# Substitutions in a nanobody directed at an L7Ae-like ribosomal protein

A surface that runs from the end of a helix through a loop and into a strand presents a binder with a mixed chemical problem. Backbone groups and charged side chains need polar partners in exchange for the water they lose, while the hydrophobic side chains among them need a close fit. The site studied here was of this kind, and lay on the 50S ribosomal protein L7Ae-like protein of Candidatus Cloacimonadota.

Target sequence, possibly one domain of the protein: MDNEEKKSHIINLMQFARKAGKMVSGTDACLRDLRKNNLKLIIIAEDTSPKTVKRITDARNVLENFVPIIRWGTQKELSIALGLPVSGIFGIKDGQFAAKLLEYYSN

Starting nanobody: QVQLQESGGGLVQPGGSLRLSCAASGFTFSDTDMRWYRQAPGEEREFVAFINDDGSITNYADSVKGRFTISRDNGKNTLYLQMNSLKPEDTAVYFCVAQLSDITLSWGQGTQVTVSS

Folding the sequences together gives this model.
């Protein structure tokens, strides 16, 4: 799969997850849902500050359930594609969307 | 090759203690967050304990808090689980688990712990 096909699939899946009500965005919203065991995947834009990344990874690492984190895209690119205010942190609340996103990310 | 080899399991009476060890190789152990999970017959795998790379942060499942202690020796590439005040409910296969990345866990083969009168 070339990089442009991969990008299109990932963005489309994130858009579908948002439309289905299976996405949250923003650092504080993602931390709340993460701590409630509501997230199946976290997507952190590659240009997100190291301090914000550390807040997310520290909170994830001490949880009973392992929640995967991927570093992908930019804040502006993802936020525009999703029709949301600029953010570097996105949470996926559904296991099927999460599994598919991971499949495309890894391939 | 990532290798995780658990040892120290066995049969123990209620109230007894066991110390599990996990010898790690094939990755940089001192840079790797580690976990213990367990699986009782007919049950799903259950989180037991977490320890970060330098041992400064730990966390435990509520069911084992105060009884189990996770630790690591980065000089020996070894992860430990000290299990005290063991109960029949602790009977399970215990797995050493390496968090190799933000998306990947690697699992050991497991060691059996049986707590029975």
């Amino acid at each position: 799969m070339d990089n442009e096909e991969k990008k299109s699939h990932i963005i489309n899946l994130m858009q579908f997850a948002r439309k289905a009500g299976k996405m949250v965005s923003g650092t504080d919203a993602c931390l709340r849902d993460l701590r409630k065991n509501n997230l199946k995947l976290i997507i952190i834009a590659e240009d997100t500050s190291p301090k914000t990344v550390k807040r997310i990874t520290d909170a994830r690492n001490v949880l009973e359930n392992f929640v995967p984190i991927i570093r992908w895209g930019t804040q502006k690119e993802l936020s525009i594609a999703l029709g949301l205010p600029v953010s570097g942190i996105f949470g996926i609340k559904d296991g099927q969307f999460a599994a598919k996103l991971l499949e495309y990310y890894s391939n | 090759q990532v290798q995780l080899q658990e040892s120290g399991g066995g049969l123990v009476q209620p109230g007894g203690s066991l110390r599990l060890s996990c010898a790690a190789s094939g990755f940089t152990f001192s840079d790797t967050d580690m976990r213990w999970y367990r699986q009782a017959p007919g049950e799903e795998r259950e989180f037991v304990a977490f320890i970060n790379d330098d041992g400064s942060i730990t966390n435990y499942a509520d069911s084992v808090k105060g009884r189990f202690t996770i630790s690591r020796d980065n000089g020996k590439n070894t992860l430990y689980l000290q299990m005290n005040s063991l109960k029949p409910e602790d009977t399970a296969v215990y797995f050493c688990v390496a968090q190799l990345s933000d998306i990947t866990l690697s699992w050991g083969q497991g060691t059996q712990v049986t707590v029975s009168s």

All structures and outcomes were computed from models of the complex, and none was measured. Residues are numbered sequentially along each chain, without an antibody numbering scheme. The site comprised target residues Arg60 to Ile70, together with Leu102 and Tyr105 on a helix. Each variant made one substitution in the incumbent, the best design up to that point, and was compared with it.

## 1. Arg35 to Gln

Arg35, in the nanobody's CDR1, hydrogen-bonded to the backbone of target Asn61 and Leu63. Replacing it with Gln was predicted to destabilize the complex greatly. The variant had no reliable binding pose, so its contacts could not be read. Gln is shorter and uncharged, and probably could not span the backbone carbonyls as a guanidinium group can.

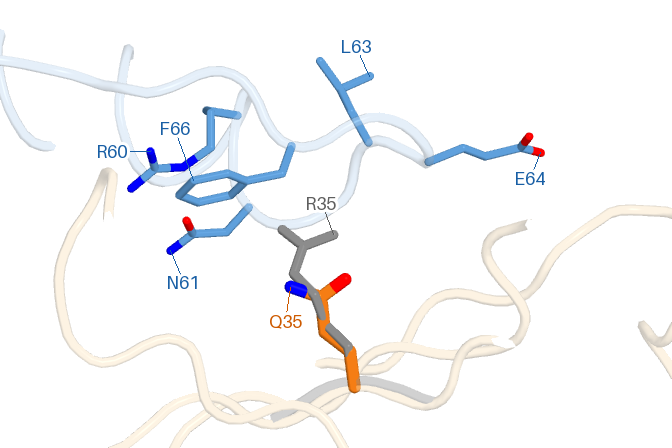
Arg35 to Gln, laid onto the earlier pose near target Asn61 and Leu63, with the old side chain gray, the new one orange and target residues blue. Only one of the repeated predictions is pictured each time, with dashes for its possible hydrogen bonds; only those that persist from model to model count as bonds in the text.

## 2. Arg35 to Val

The same backbone-binding arginine was exchanged for the small, hydrophobic Val. Predicted affinity fell sharply. Again the model could not place the nanobody with confidence, which was consistent with a need for long-reaching hydrogen-bond donors here.

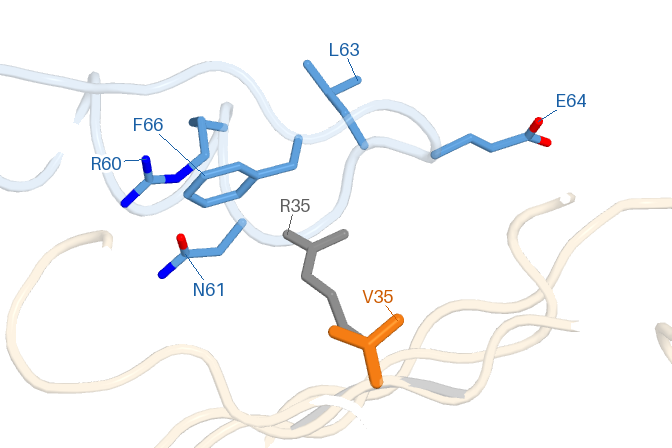
Arg35 to Val, laid onto the earlier pose near target Asn61, Leu63 and Glu64.

## 3. Phe50 to Ile

Phe50 in CDR2, which rested against target Asn61 and Val62, became Ile. The calculation disfavored the variant. Ile50 only grazed Asn61, and hydrogen bonds disappeared from binder Asp33 to Asn61 and from binder Arg35 to the target backbone. A side chain branched at its beta carbon may have been the wrong shape to reach Val62, unsettling its neighbours.

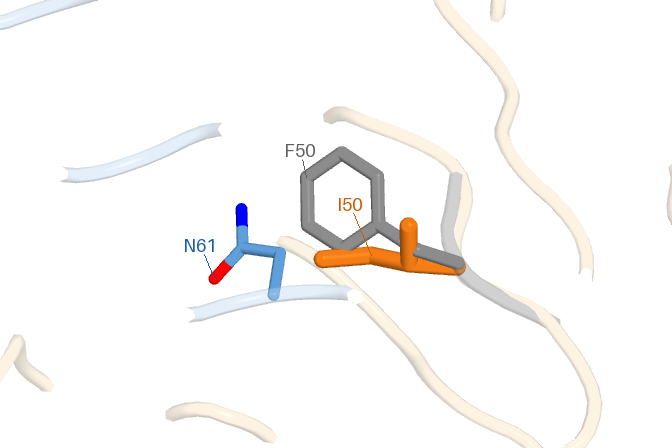
Phe50 to Ile beside target Asn61, with the old binder laid onto the new pose.

## 4. Asp102 to Asn

Asp102 in CDR3 formed a salt bridge with target Arg60 and also bonded to it through its own backbone. It lay against target Ile69 as well, with backbone-to-backbone hydrogen bonding. With Asn in its place, predicted binding was essentially unchanged, and Asp was retained. A neutral hydrogen bond to Arg60 replaced the salt bridge while the other contacts persisted, suggesting that the charge itself was dispensable.

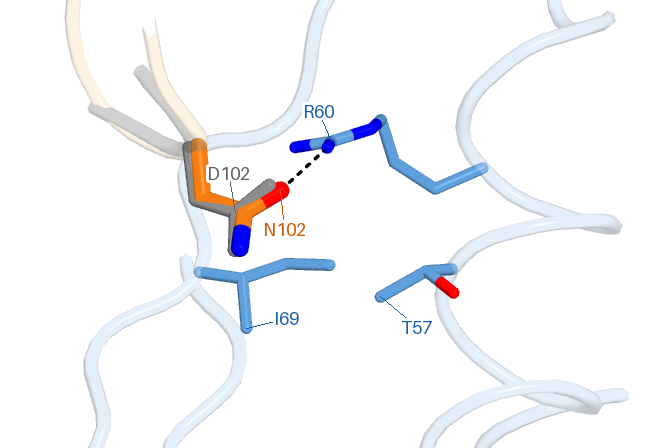
Asp102 to Asn, with target Thr57, Arg60 and Ile69.

## 5. Ser101 to Ile

Ser101 in CDR3 made only marginal contact with target Phe66. Substitution with Ile greatly reduced predicted binding, and no dependable pose emerged. So slight an original contact could not explain the loss. The bulky, branched residue may have disturbed the loop conformation that presented the adjacent Asp102 and Ile103.

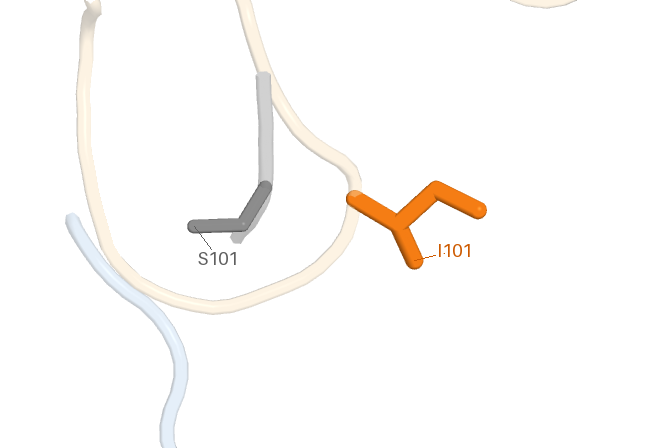
Ser101 to Ile, with no target residue near enough to be drawn.

## 6. Phe50 to Tyr

This substitution added a hydroxyl to the CDR2 ring lying against target Asn61 and Val62. It was predicted to stabilize the complex strongly, and the variant became the incumbent. Tyr50 touched the same residues and formed no new hydrogen bond to the target, so the contacts left the gain unexplained.

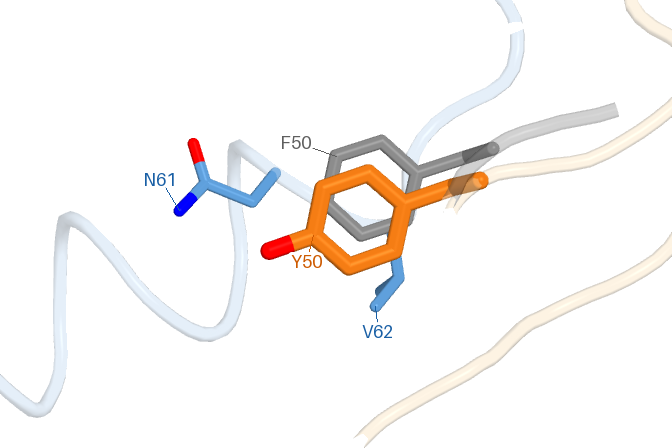
Phe50 to Tyr, with target Asn61 and Val62.

## 7. Leu105 to Val

Binder Leu105, in CDR3, packed against target Phe66 and was shortened to Val. Predicted affinity dropped steeply. Val still reached Phe66, but binder Arg35 lost its bond to the backbone of target Leu63. The smaller side chain probably fitted the ring less well and let the neighbouring loop contacts shift.

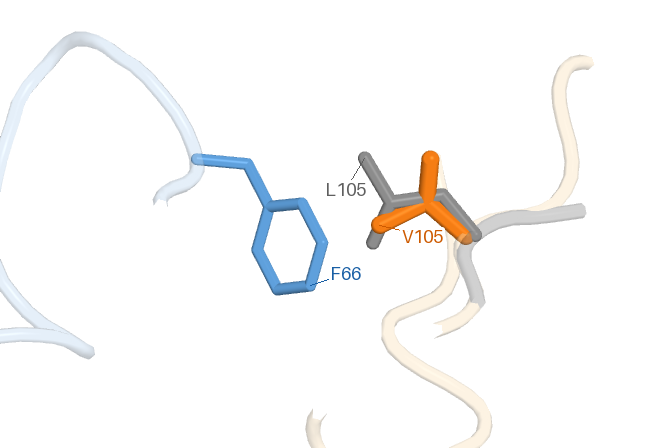
Binder Leu105 to Val, with target Phe66.

## 8. Asp102 to Ser

Binder Asp102, the partner of target Arg60 and Ile69, was changed to Ser. The variant was strongly disfavored by the calculation. Ser kept the backbone-mediated bonds and the packing, and added a hydrogen bond to the backbone of Ile69, but its side chain did not engage Arg60. Since Asn had been tolerated, the likely requirement was a polar group long enough to reach that arginine.

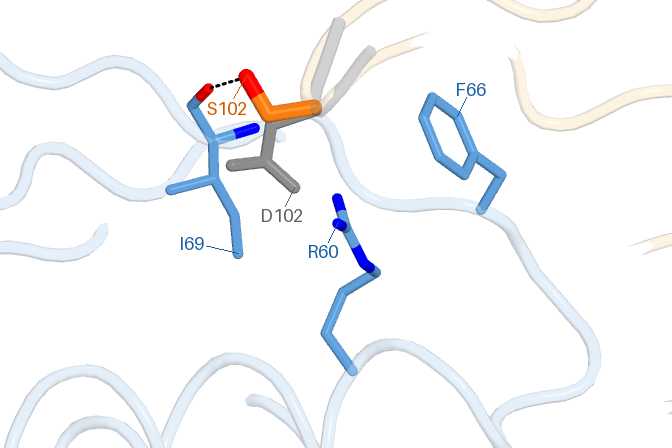
Asp102 to Ser, with target Arg60, Phe66 and Ile69.

## 9. Asp33 to Asn

Asp33 in CDR1, which hydrogen-bonded to target Asn61, was converted to its amide. Predicted binding improved, and Asn33 joined Tyr50 in the incumbent. The new residue scarcely touched Asn61, while binder Arg35 gained a bond to the backbone of target Glu64. Removing a negative charge may have lowered the cost of shielding this position from water, or freed the nearby Arg35.

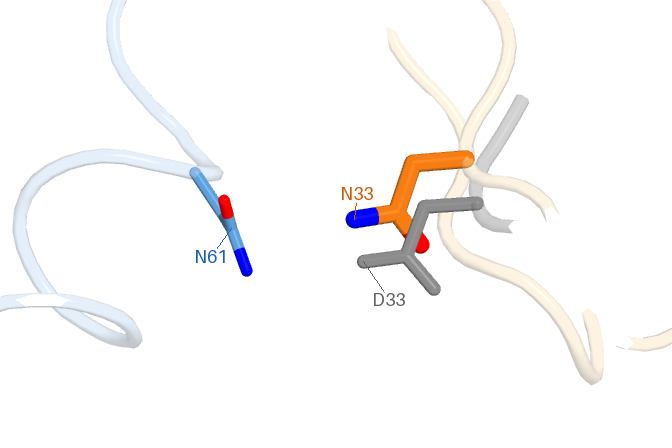
Asp33 to Asn, with target Asn61.

## 10. Asn33 to Ile

Asn33, in light contact with target Asn61, was replaced by Ile. The complex was predicted to be much less stable. Ile packed against Asn61, and binder Arg35 lost its bond to the Glu64 backbone. A branched hydrocarbon was probably a poor neighbour for the target's polar amide, despite the closer contact.

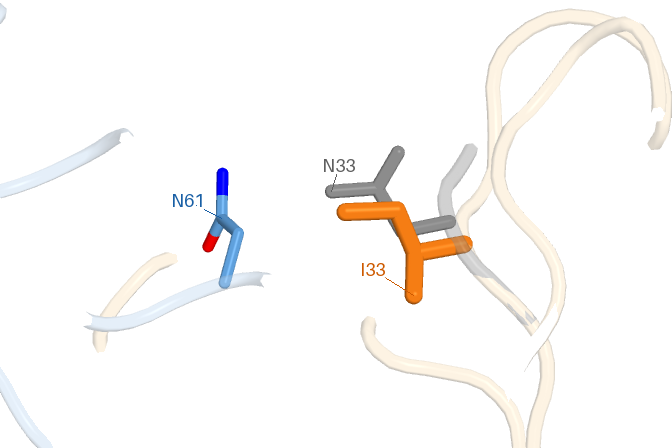
Asn33 to Ile, with target Asn61.

## 11. Asn33 to Gln

The amide that brushed target Asn61 was extended by one methylene. Predicted affinity stayed about level, and the incumbent kept Asn33. Gln both packed against Asn61 and hydrogen-bonded to it. However, binder Arg35 lost its Glu64 bond and lay close to the like-charged target Arg60, so gains and losses may have cancelled.

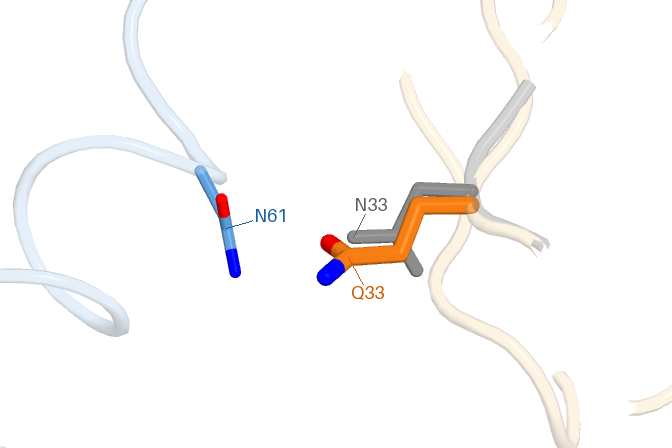
Asn33 to Gln, with target Asn61.

## 12. Tyr50 to Arg

Tyr50, which covered target Asn61 and Val62, was exchanged for Arg. Predicted binding was greatly reduced. Arg kept the packing and bonded to the Asn61 backbone, but binder Asn59 traded its hydrogen bond to the Val62 backbone for simple packing. A positive charge next to the hydrophobic Val62, and near binder Arg35, may have cost more than the new bond returned.

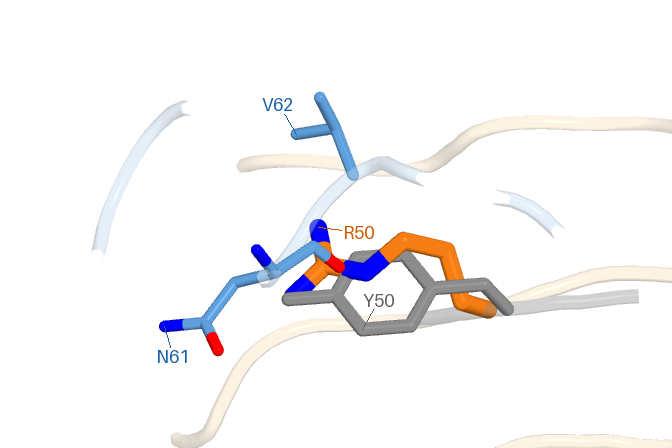
Tyr50 to Arg, with target Asn61 and Val62.

## 13. Tyr50 to Trp

The ring against target Asn61 and Val62 was enlarged to an indole. The calculation disfavored this by a wide margin. Trp touched both residues and added a bond to the Asn61 backbone, so the contacts gave no evident reason for the loss. Its bulk may have been excessive.

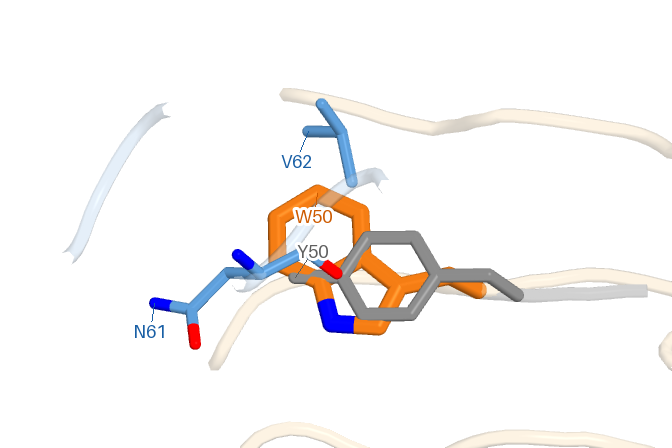
Tyr50 to Trp, with target Asn61 and Val62.

## 14. Leu105 to Tyr

Binder Leu105, lying against target Phe66, was replaced with Tyr. A large fall in predicted affinity followed. Contact with Phe66 persisted and so did not account for the result. Taken with the Val variant, it suggested a space suited to the size and shape of Leu.

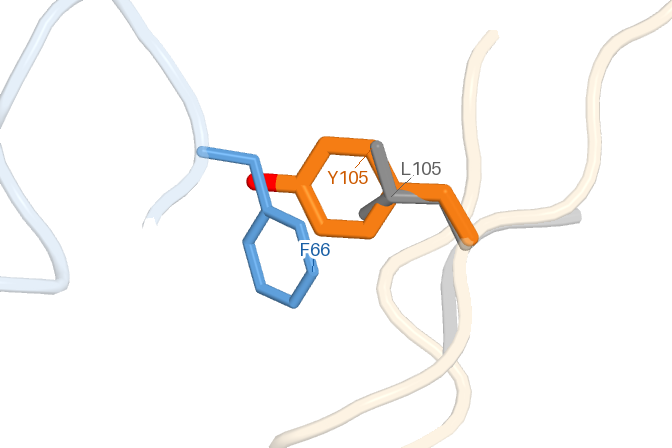
Binder Leu105 to Tyr, with target Phe66.

## 15. Gln99 to Pro

Gln99 in CDR3 hydrogen-bonded to target Asn61 and packed against Phe66. Pro at this position was predicted to destabilize the complex severely. It lost the hydrogen bond and only skimmed Phe66, while binder Ile103 moved from target Pro68 to Ile70. Both the missing amide and proline's constraint on the backbone probably contributed.

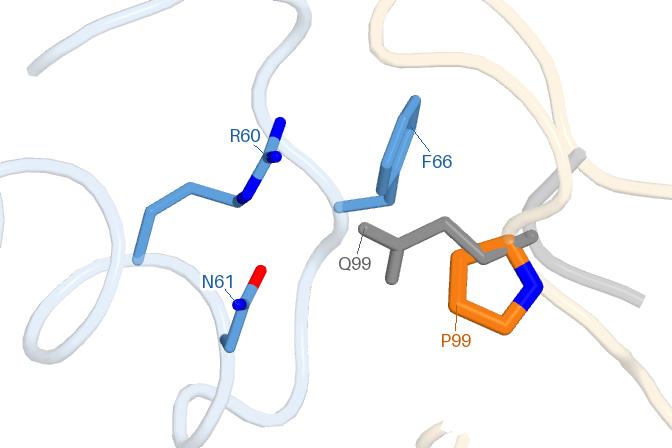
Gln99 to Pro, with target Arg60, Asn61 and Phe66.

## 16. Ile103 to Met

Ile103 in CDR3, seated against target Pro68, Leu102 and Tyr105, was changed to Met. Predicted binding was reduced. Met retained the contacts with target Leu102 and Tyr105 but touched Ile70 instead of Pro68. The patch remained covered, so the penalty may have come from immobilizing a more flexible side chain.

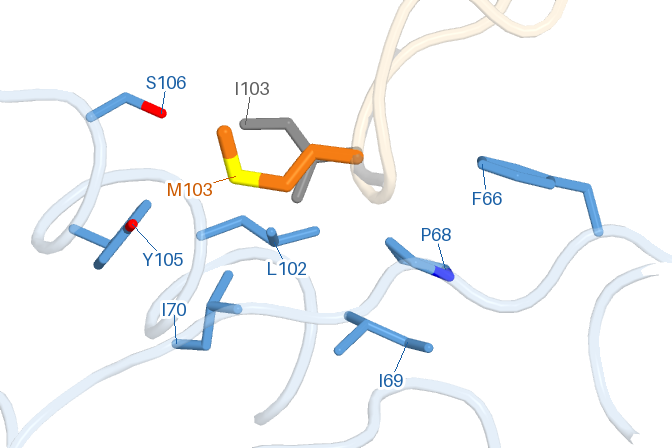
Ile103 to Met, with target Pro68, Ile70, Leu102 and Tyr105.

## 17. Arg35 to Asn

In the incumbent, binder Arg35 bonded to the backbone of target Asn61, Leu63 and Glu64. Its replacement by Asn was heavily disfavored by the calculation. Asn35 made no persistent contact with the target. Binder Gln99 switched from the side chain of Asn61 to its backbone and left Phe66, and binder Ile103 lost target Tyr105. Asn was presumably too short to hold the loop, with effects that spread to CDR3.

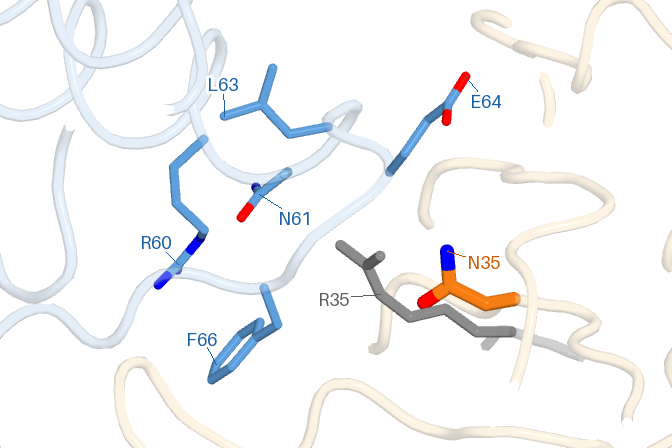
Arg35 to Asn, with target Asn61, Leu63, Glu64 and Phe66.

## 18. Tyr50 to Leu

Tyr50, against target Asn61 and Val62, was replaced by the aliphatic Leu. Predicted affinity rose, and the variant became the incumbent. Leu packed against Val62 alone, and binder Arg35 gave up its bond to the Asn61 backbone. Leu branches farther from the backbone than Ile, which may have let it reach Val62 without the bulk of Trp or the charge of Arg. The contacts did not establish why it surpassed Tyr.

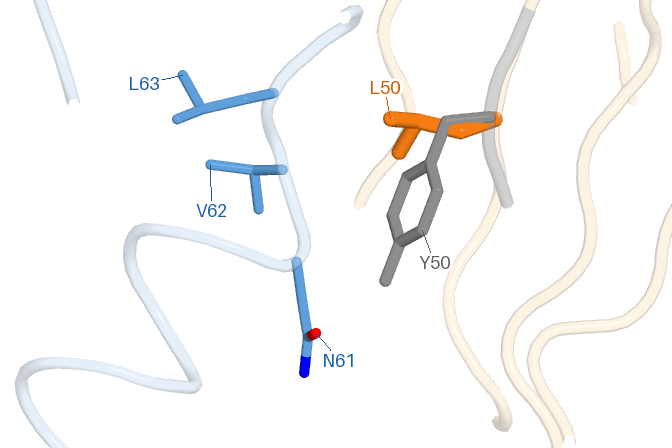
Tyr50 to Leu, with target Asn61, Val62 and Leu63.

## The best design and the target's preferences

The best design carried Asp33 to Asn and Phe50 to Leu, the latter by way of Tyr. It was predicted to bind far better than the starting nanobody, and its interface was modelled with confidence.

Its sequence: QVQLQESGGGLVQPGGSLRLSCAASGFTFSDTNMRWYRQAPGEEREFVALINDDGSITNYADSVKGRFTISRDNGKNTLYLQMNSLKPEDTAVYFCVAQLSDITLSWGQGTQVTVSS

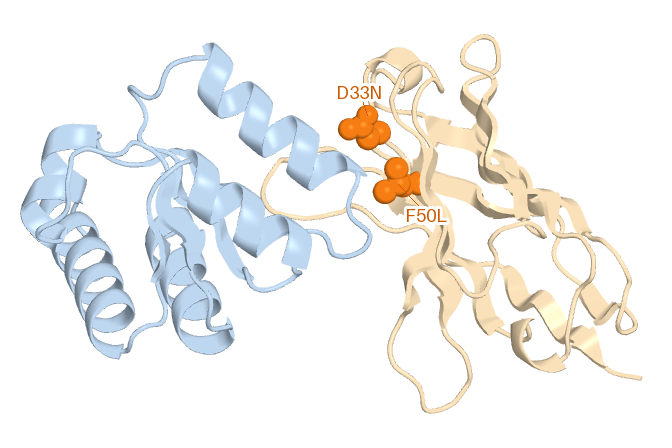
The whole final complex, with the target pale blue, the binder pale orange and the side chains that differ from the start as orange spheres.

The predictions favored a binder that gripped the backbone of the target loop and fitted closely around Phe66. Binder Arg35 did both in the best design, bonding to the backbone of Leu63 and Glu64, and none of the shorter residues tried could replace it. Binder Tyr37 and Asn59 added backbone bonds to Glu64 and Val62, and Phe47 lay against Glu64, although these positions were not varied.

In CDR3, the calculation favored Gln99 bridging target Asn61 and Phe66, Leu105 against Phe66, and Ile103 on the hydrophobic patch around target Ile70 and Tyr105. Binder position 102 called for Asp or Asn, able to reach target Arg60 while the backbone paired with Ile69. Outside CDR3, position 33 did best with a neutral amide beside target Asn61, and position 50 with Leu against Val62, followed by Tyr.

The predictions argued against Ile at binder positions 33, 50 and 101, Arg or Trp at 50, Pro at 99, Ser at 102, Met at 103, and Val or Tyr at 105. Several disfavored variants gained a hydrogen bond while both favored replacements in the best design lost one, so this target appeared to reward side chains of suitable length, shape and polarity more than added contacts.